The surface that this binder covered on a protein-tyrosine-phosphatase from Pseudomonadota was made mostly of loops. They presented a phenylalanine, two histidines, a pair of tyrosines and a few acidic side chains, and a helix added another histidine. The binder was a helical miniprotein of 71 residues. All structures were predicted and all effects on binding were computed from them, so nothing here was measured.

Target sequence: MTSVRILFVCTGNICRSPTAEGVARAVFAAAGAGGQVWFDSAGTHAFHVGEAPDPRSQQHALRRGYDLSGLRARQVVPADFADFDWILAADRHNLAMLSAHAVAGSKARPGCMLDWAGRPGEDVPDPYYQGEAGFETVLDDCEDMAAGLLAAWRRGELRQGAT

Starting binder sequence: MSAEEAARAIEEKMKEIRELDEAYKAAGASKSGITSVVYSAAFEQLEILKGNEDAIREFKRQFKAFLGANQ

Backbone model:
């Protein structure tokens, strides 16, 4: 069995998607499934490439035990559509950009993060517009999503060809 | 590029970004769509300032403040 590979995507890869990566990795590790699913994150835009996550995202995440400090922003590339099984967007606009750049015949299945939290149609809001509470909302949403991914993985629902 | 030239270039780009933000808001664009447009404009400025680390740092500071001040 090959490991499942999941890419989280937001606009800048400094707030929502690195938080999703760090939370999902920690949730799977705490459940004894560390290394069973490969997680990464990227942005639709290049402005922040090479930057660590936003200090506020790091601070809020660290208070919950998630250390994001080793992550660095990158932009989504065409190879990601061949390398990942799932590419999960933070919001509908991110999803539209991913869908416009999807490579025909690639294995990647695009979708939104909160689809996996049982909240289809909901977006993870950009915390820049929501003050301190916005960073806590991102963490709550990522924890809900990660719990849903873990449950789906235990049921065999994340593997390619299991749908 | 001199420090003065860089400061002026940053000021002009930030004015452009604020005008873009306001124009797209007036047109009813979504927050995500506005964010996408302003990030693209901001990246153009990073390319102009390439090699001038002090200017890049100052521009990033101003752009991040703009994003955080939001409305």
């Amino acid at each position: 069995m090959t490991s499942v590979r999941i890419l989280f995507v937001c606009t800048g890869n400094i707030c929502r998607s690195p938080t999703a990566e760090g939370v999902a990795r920690a949730v799977f590790a705490a459940a004894g499934a560390g290394g069973q699913v490969w997680f990464d994150s990227a942005g639709t835009h290049a402005f922040h490439v090479g930057e660590a996550p936003d200090p506020r995202s790091q601070q809020h995440a660290l208070r919950r035990g998630y250390d994001l400090s080793g992550l660095r922003a990158r932009q989504v590339v065409p190879a990601d559509f061949a390398d990942f099984d799932w590419i999960l967007a933070a919001d509908r606009h991110n999803l539209a950009m991913l869908s416009a750049h999807a490579v025909a015949g690639s294995k990647a299945r695009p979708g939104c993060m909160l689809d996996w939290a049982g909240r289809p149609g909901e977006d993870v809001p950009d915390p820049y517009y929501q003050g301190e509470a916005g960073f806590e909302t991102v963490l709550d949403d990522c924890e809900d999503m990660a719990a849903g991914l873990l449950a789906a993985w235990r049921r065999g629902e994340l593997r390619q060809g299991a749908t | 590029m001199s420090a003065e030239e860089a400061a002026r270039a940053i000021e002009e780009k930030m004015k452009e970004i604020r005008e873009l933000d306001e124009a797209y808001k007036a047109a009813g664009a979504s927050k995500s769509g506005i964010t996408s447009v302003v990030y693209s404009a901001a990246f153009e400025q990073l390319e102009i300032l390439k090699g001038n680390e002090d200017a890049i740092r100052e521009f990033k500071r101003q752009f991040k403040a703009f994003l955080g001040a939001n409305q």

In the starting model, the binder's second and third helices surrounded target Phe47 with Tyr39, Ala42, Leu46, Phe59, Lys60 and Phe63. Binder Lys60 and Lys64 formed salt bridges with target Glu51. The second helix also reached target His45, Asp91 and His93, and the third reached target Tyr128. Each variant carried one substitution in the binder and was compared with the reference, meaning the best design up to that point, initially the starting sequence.

S32D lowered predicted affinity sharply. Binder Ser32, on the second helix, had hydrogen-bonded to target Asp91 and rested against target His93, whereas the variant could not be placed reliably on the target. An aspartate here would put one negative charge beside another, so repulsion from Asp91 was a plausible cause.

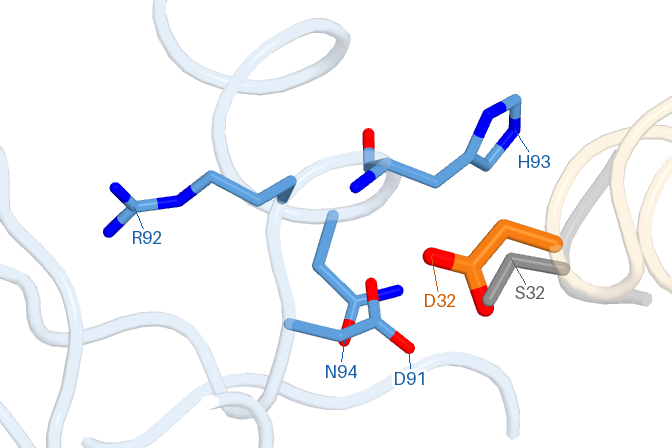
S32D is overlaid on the earlier design's pose near target Asp91 and His93, with the old side chain in gray, the new one in orange and target residues in blue. The close-ups each come from a single predicted structure, whose polar contacts are dashed; the text goes by what most predictions agree on, which may be fewer bonds.

With F63V, predicted affinity was lower. Binder Phe63 had packed against target Phe47 from the third helix, and the valine variant gave no dependable model of the complex. Valine is also hydrophobic, but it is shorter and less suited to a helix, and it probably could not replace the contact between the two rings.

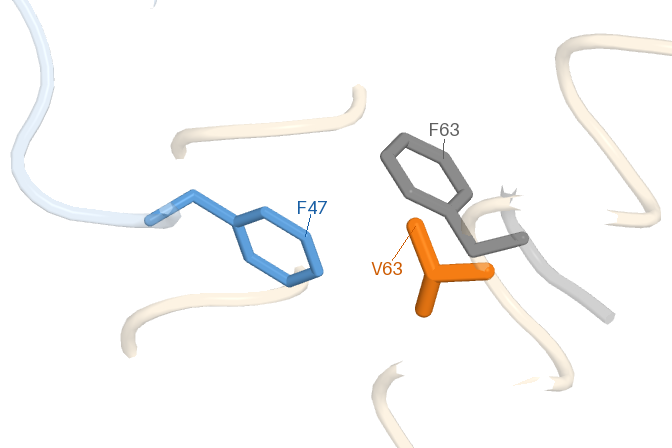
F63V is shown beside target Phe47.

L46A brought a large fall in predicted affinity. Binder Leu46, on the second helix, had been another of the side chains around target Phe47, and without it the binding arrangement was uncertain. Trimming leucine to a methyl group would be expected to open a gap in the nonpolar pocket that received the ring.

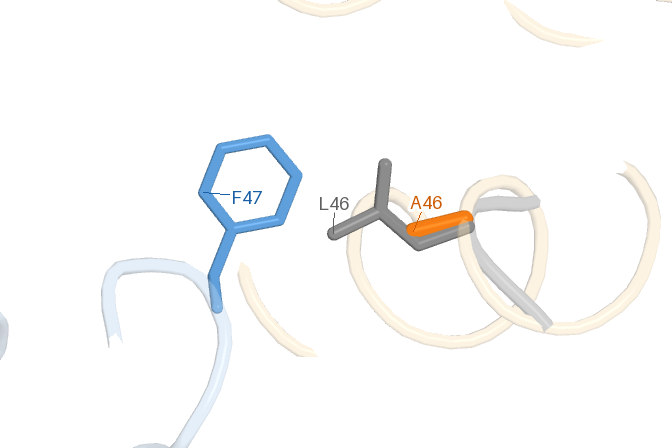
L46A is laid onto the earlier design's pose next to target Phe47.

The L67Y variant had lower predicted affinity than the reference. Binder Leu67 had lain against target Tyr128 from the third helix, but the tyrosine variant had no trustworthy pose from which to read new contacts. A rigid ring may have fitted poorly beside the target's own tyrosines.

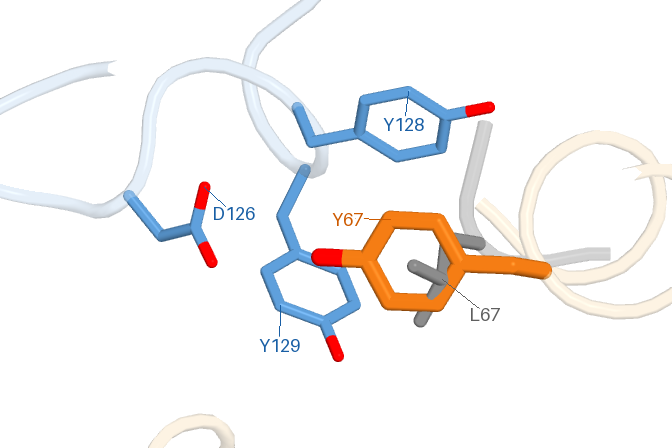
L67Y appears with target Asp126, Tyr128 and Tyr129.

S32P raised predicted affinity, and this variant became the reference. Binder Pro32 kept the serine's packing against target His93 while giving up the hydrogen bond to target Asp91, so that bond appeared dispensable. Proline can stiffen the beginning of a helix and offers a nonpolar ring to a neighbouring histidine, either of which might have helped. The result also suggested that aspartate had suffered from its charge more than from the removal of the serine hydroxyl.

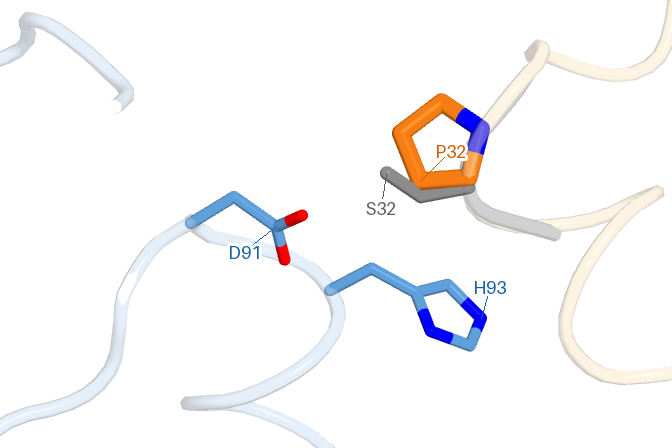
S32P is shown with target Asp91 and His93.

On the Pro32 background, F63I reduced predicted affinity. Binder Ile63 still touched target Phe47, as the phenylalanine had, but binder Phe59 lost its contact with that ring and binder Thr35 lost its hydrogen bond to target Tyr129. As with valine, a branched aliphatic side chain seemed an incomplete substitute, perhaps because it changed how the neighbouring residues met the target.

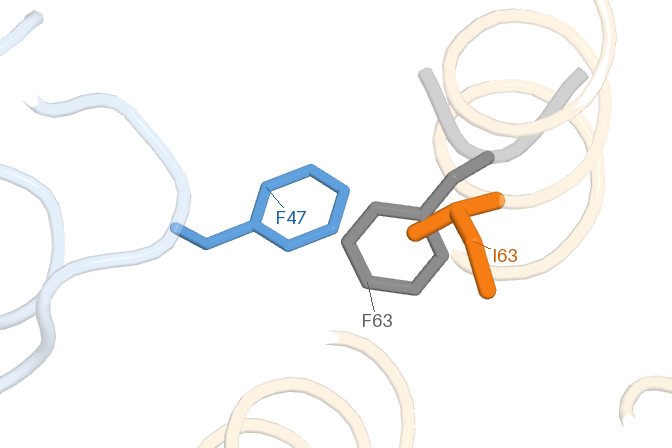
F63I is drawn against target Phe47.

Predicted affinity was much lower with G33V. Binder Gly33, on the second helix, had only grazed target His93, and the valine variant found no reliable placement. So slight a contact did not explain the loss, although two methyl groups may have been hard to accommodate where there had been no side chain.

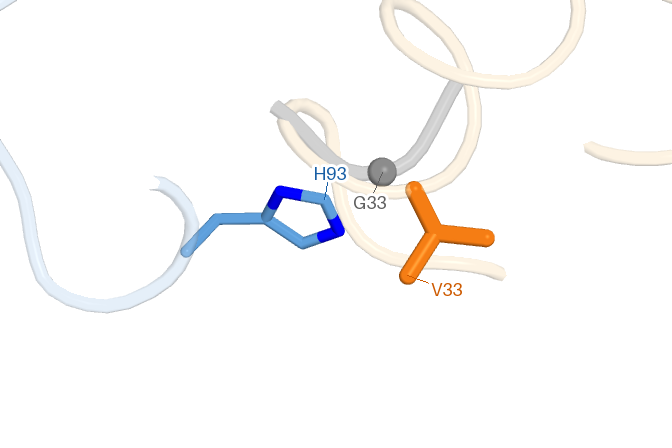
G33V is superimposed on the earlier design's pose beside target His93.

G68R cut predicted affinity steeply. Binder Gly68, late in the third helix, had made no consistent contact with the target, and the complex with arginine could not be modelled with confidence. The contacts offered no reason for this result.

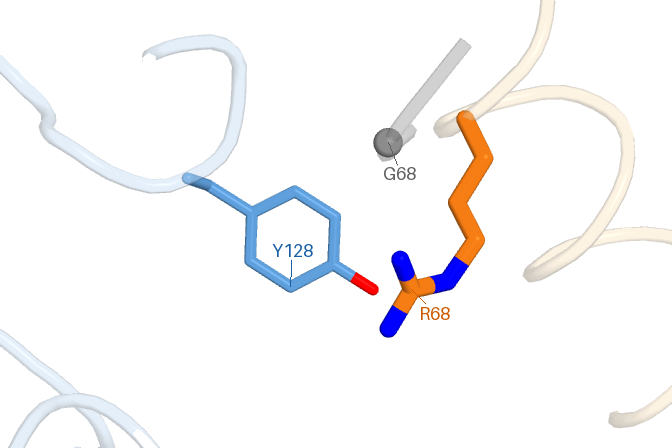
G68R is shown near target Tyr128.

F43D gave a much higher predicted affinity, and the design carrying Pro32 and Asp43 became the reference. Binder Phe43, on the second helix, had simply leaned on target Ala46. The aspartate packed against target His45 and Ala46 and hydrogen-bonded to the backbone of target Ala46 and Phe47. A carboxylate can accept hydrogen bonds from successive backbone NH groups, which a phenyl ring cannot do, and this probably anchored the loop bearing Phe47.

Elsewhere, binder Lys60 gained a hydrogen bond to the backbone of target Phe47, and binder Lys64 began to pack against that residue. Binder Thr35 no longer bonded to target Tyr129, and binder Ser36 lost one hydrogen bond to target His45 while keeping the one from its backbone. On balance, the interface seemed to have tightened around Phe47.

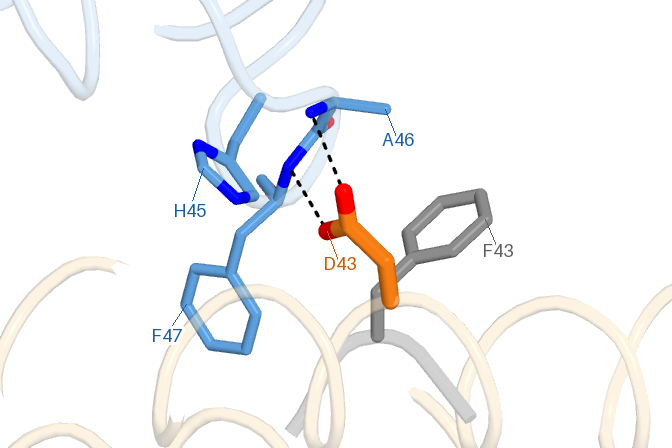
F43D is shown with target His45, Ala46 and Phe47.

When G68R was made on this new reference, predicted affinity was about the same. Binder Gly68 now brushed target Tyr128, while the arginine held no steady contact, and it was not carried forward. The two backgrounds tested with this substitution differed only at position 43, so the anchoring by Asp43 may have made the complex more tolerant of a change at its edge.

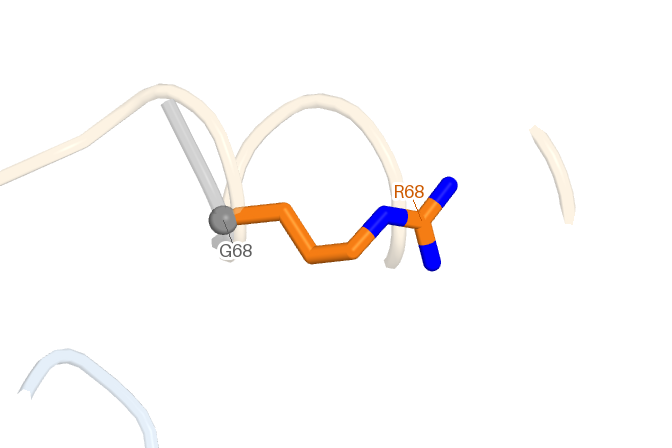
G68R is shown with no target residue close enough to be drawn.

L67R left predicted affinity essentially unchanged. Binder Leu67 had packed against target Tyr128 and Tyr129 in this reference. The arginine kept the Tyr128 packing, hydrogen-bonded to Tyr129 and formed a salt bridge with target Asp126. The cost of ordering a long, charged side chain and stripping water from it may have cancelled the benefit of those polar contacts. Leucine stayed in the reference.

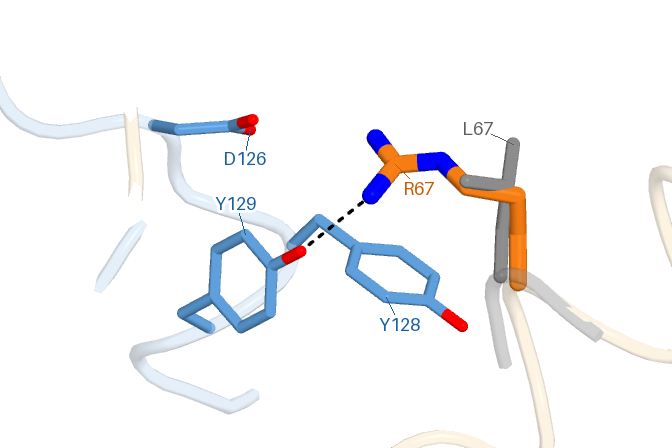
L67R is drawn among target Asp126, Tyr128 and Tyr129.

G33V, repeated with Asp43 present, again lowered predicted affinity greatly. The glycine's marginal contact with target His93 gave way to a complex with no dependable pose. Whatever Asp43 contributed was evidently not enough to offset valine at this binder position.

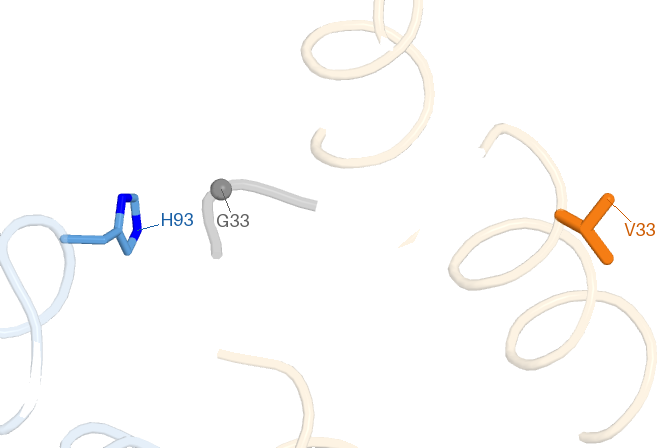
G33V is placed on the earlier design's pose, with target His93 alongside.

G33T made no appreciable difference to predicted affinity and was not kept. Binder Thr33 only skimmed target His93, much as glycine had. Threonine is branched like valine and close to it in size, so bulk alone could not account for the valine results. Its hydroxyl may have suited the surroundings better than a methyl group, though no new hydrogen bond to the target appeared.

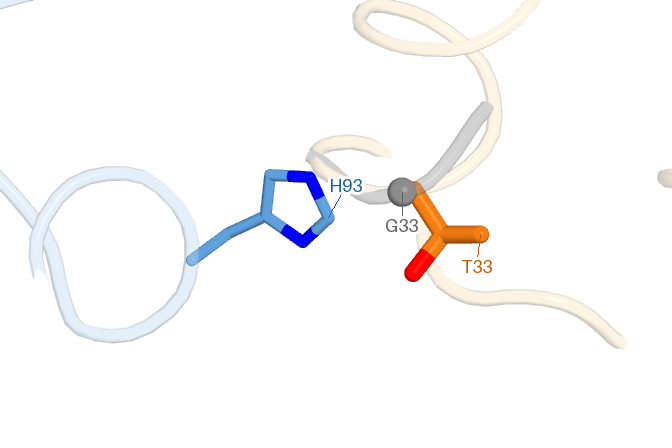
G33T appears next to target His93.

Predicted affinity fell with S40Q. Binder Ser40, on the second helix, had hydrogen-bonded to target His45 in the reference, whereas glutamine made only a glancing contact with it. Glutamine can form hydrogen bonds too, but its longer side chain probably carried the amide past the spot that the serine hydroxyl had occupied.

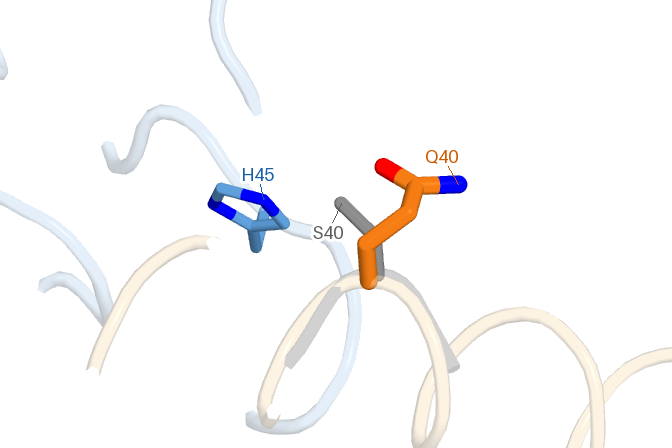
S40Q is shown beside target His45.

For Y39S, predicted affinity was far below that of the reference. Binder Tyr39 had packed against target Thr11, His45, Phe47 and His48 from the second helix and had hydrogen-bonded to His48. The serine variant could not be positioned with any certainty. Serine retains a hydroxyl but has neither the reach nor the broad face of the ring, so it probably lost both the packing and the bond.

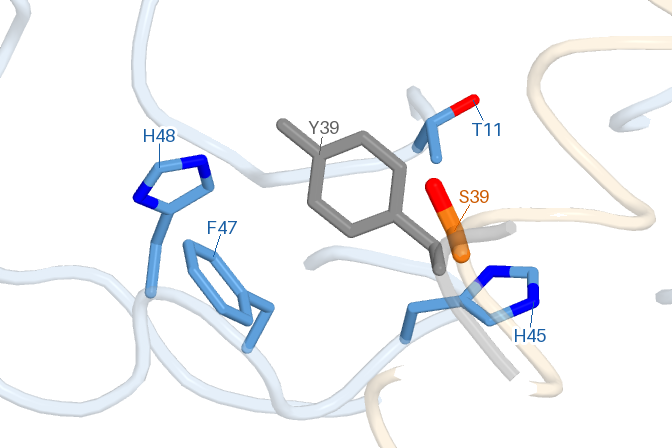
Y39S is drawn with target Thr11, His45, Phe47 and His48.

S36L produced a large drop in predicted affinity. Binder Ser36, on the second helix, had hydrogen-bonded through its backbone to target His45, and no reliable complex emerged with leucine. Because leucine has the same backbone groups, the likelier problem was its bulk, which may have kept the helix from approaching the target closely.

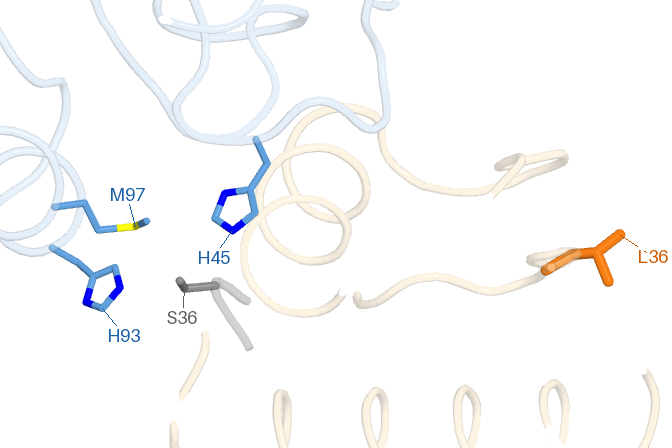
S36L is overlaid on the earlier design's pose among target His45, His93 and Met97.

With Q71L, predicted affinity held roughly level, and the reference kept its glutamine. Binder Gln71, in the loop at the end of the chain, had rested on target Tyr129, and leucine did the same. That contact apparently had no particular need for the amide.

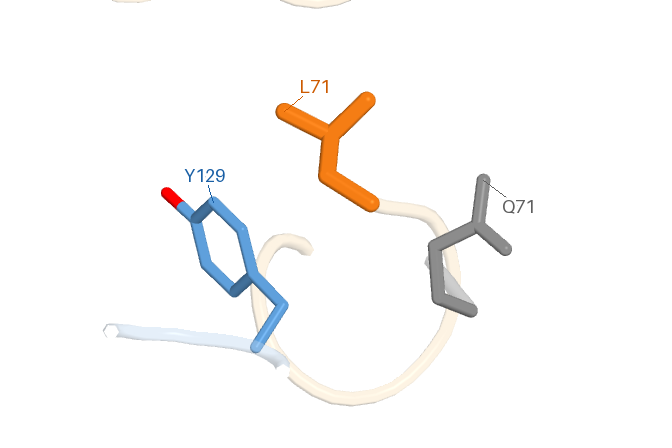
Q71L is shown by target Tyr129, with the old binder laid onto the new pose.

F63W made predicted affinity much lower. Binder Trp63 preserved the packing against target Phe47, but neighbouring binder Lys64 lost both its contact with Phe47 and its salt bridge to target Glu51. The larger indole probably displaced this part of the third helix. Together with the valine and isoleucine variants, this pointed to a site closely matched to phenylalanine in size and shape.

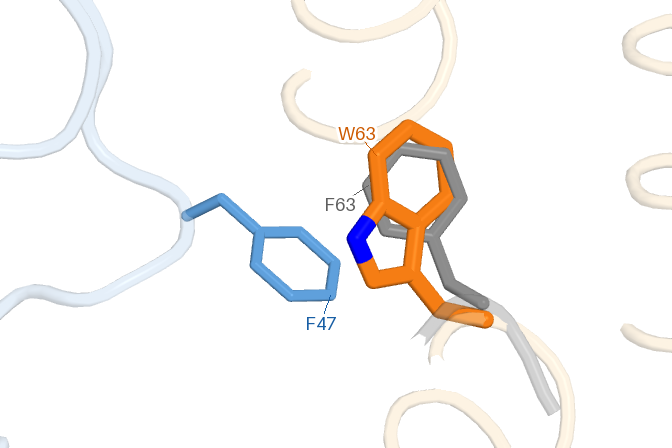
F63W appears against target Phe47.

S40L lowered predicted affinity by a wide margin. The hydrogen bond from binder Ser40 to target His45 was replaced by a faint touch from leucine. Like glutamine, leucine is larger than serine, and it also lacks a polar group, which might explain why it fared worse still.

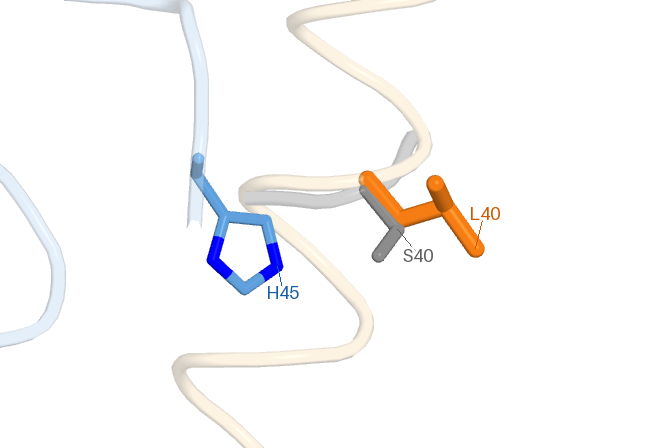
S40L is drawn next to target His45.

The best design overall carried S32P and F43D. Its predicted affinity was much higher than that of the starting binder, and its interface was modelled with confidence.

Final binder sequence: MSAEEAARAIEEKMKEIRELDEAYKAAGASKPGITSVVYSAADEQLEILKGNEDAIREFKRQFKAFLGANQ

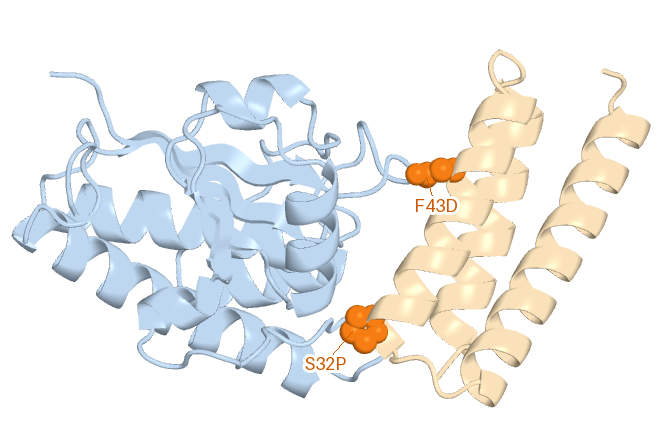
The whole final complex is shown with the target in pale blue, the binder in pale orange and the side chains that differ from the start as orange spheres.

The predictions favored a binder that enclosed target Phe47 and hydrogen-bonded to the loop carrying it. The enclosure called for tyrosine at binder position 39, a leucine-sized hydrophobe at 46 and phenylalanine at 63. Binder Ala42, Phe59, Lys60 and Lys64 completed it, with the lysines also pairing with target Glu51, although none of these four was varied. Along the loop, the models preferred aspartate at binder position 43 for the backbone of target Ala46 and Phe47, and small serines at 36 and 40 beside target His45. Proline was the best residue tried at 32, against target His93.

The predictions disfavored a negative charge facing target Asp91, valine at binder position 33, larger side chains at 36 or 40, truncation at 39 or 46, and each replacement tried at 63. Near target Tyr128 and Tyr129, arginine at binder position 67 and leucine at 71 were tolerated without a predicted gain, tyrosine at 67 was unfavorable, and arginine at 68 was acceptable only once Asp43 was in place.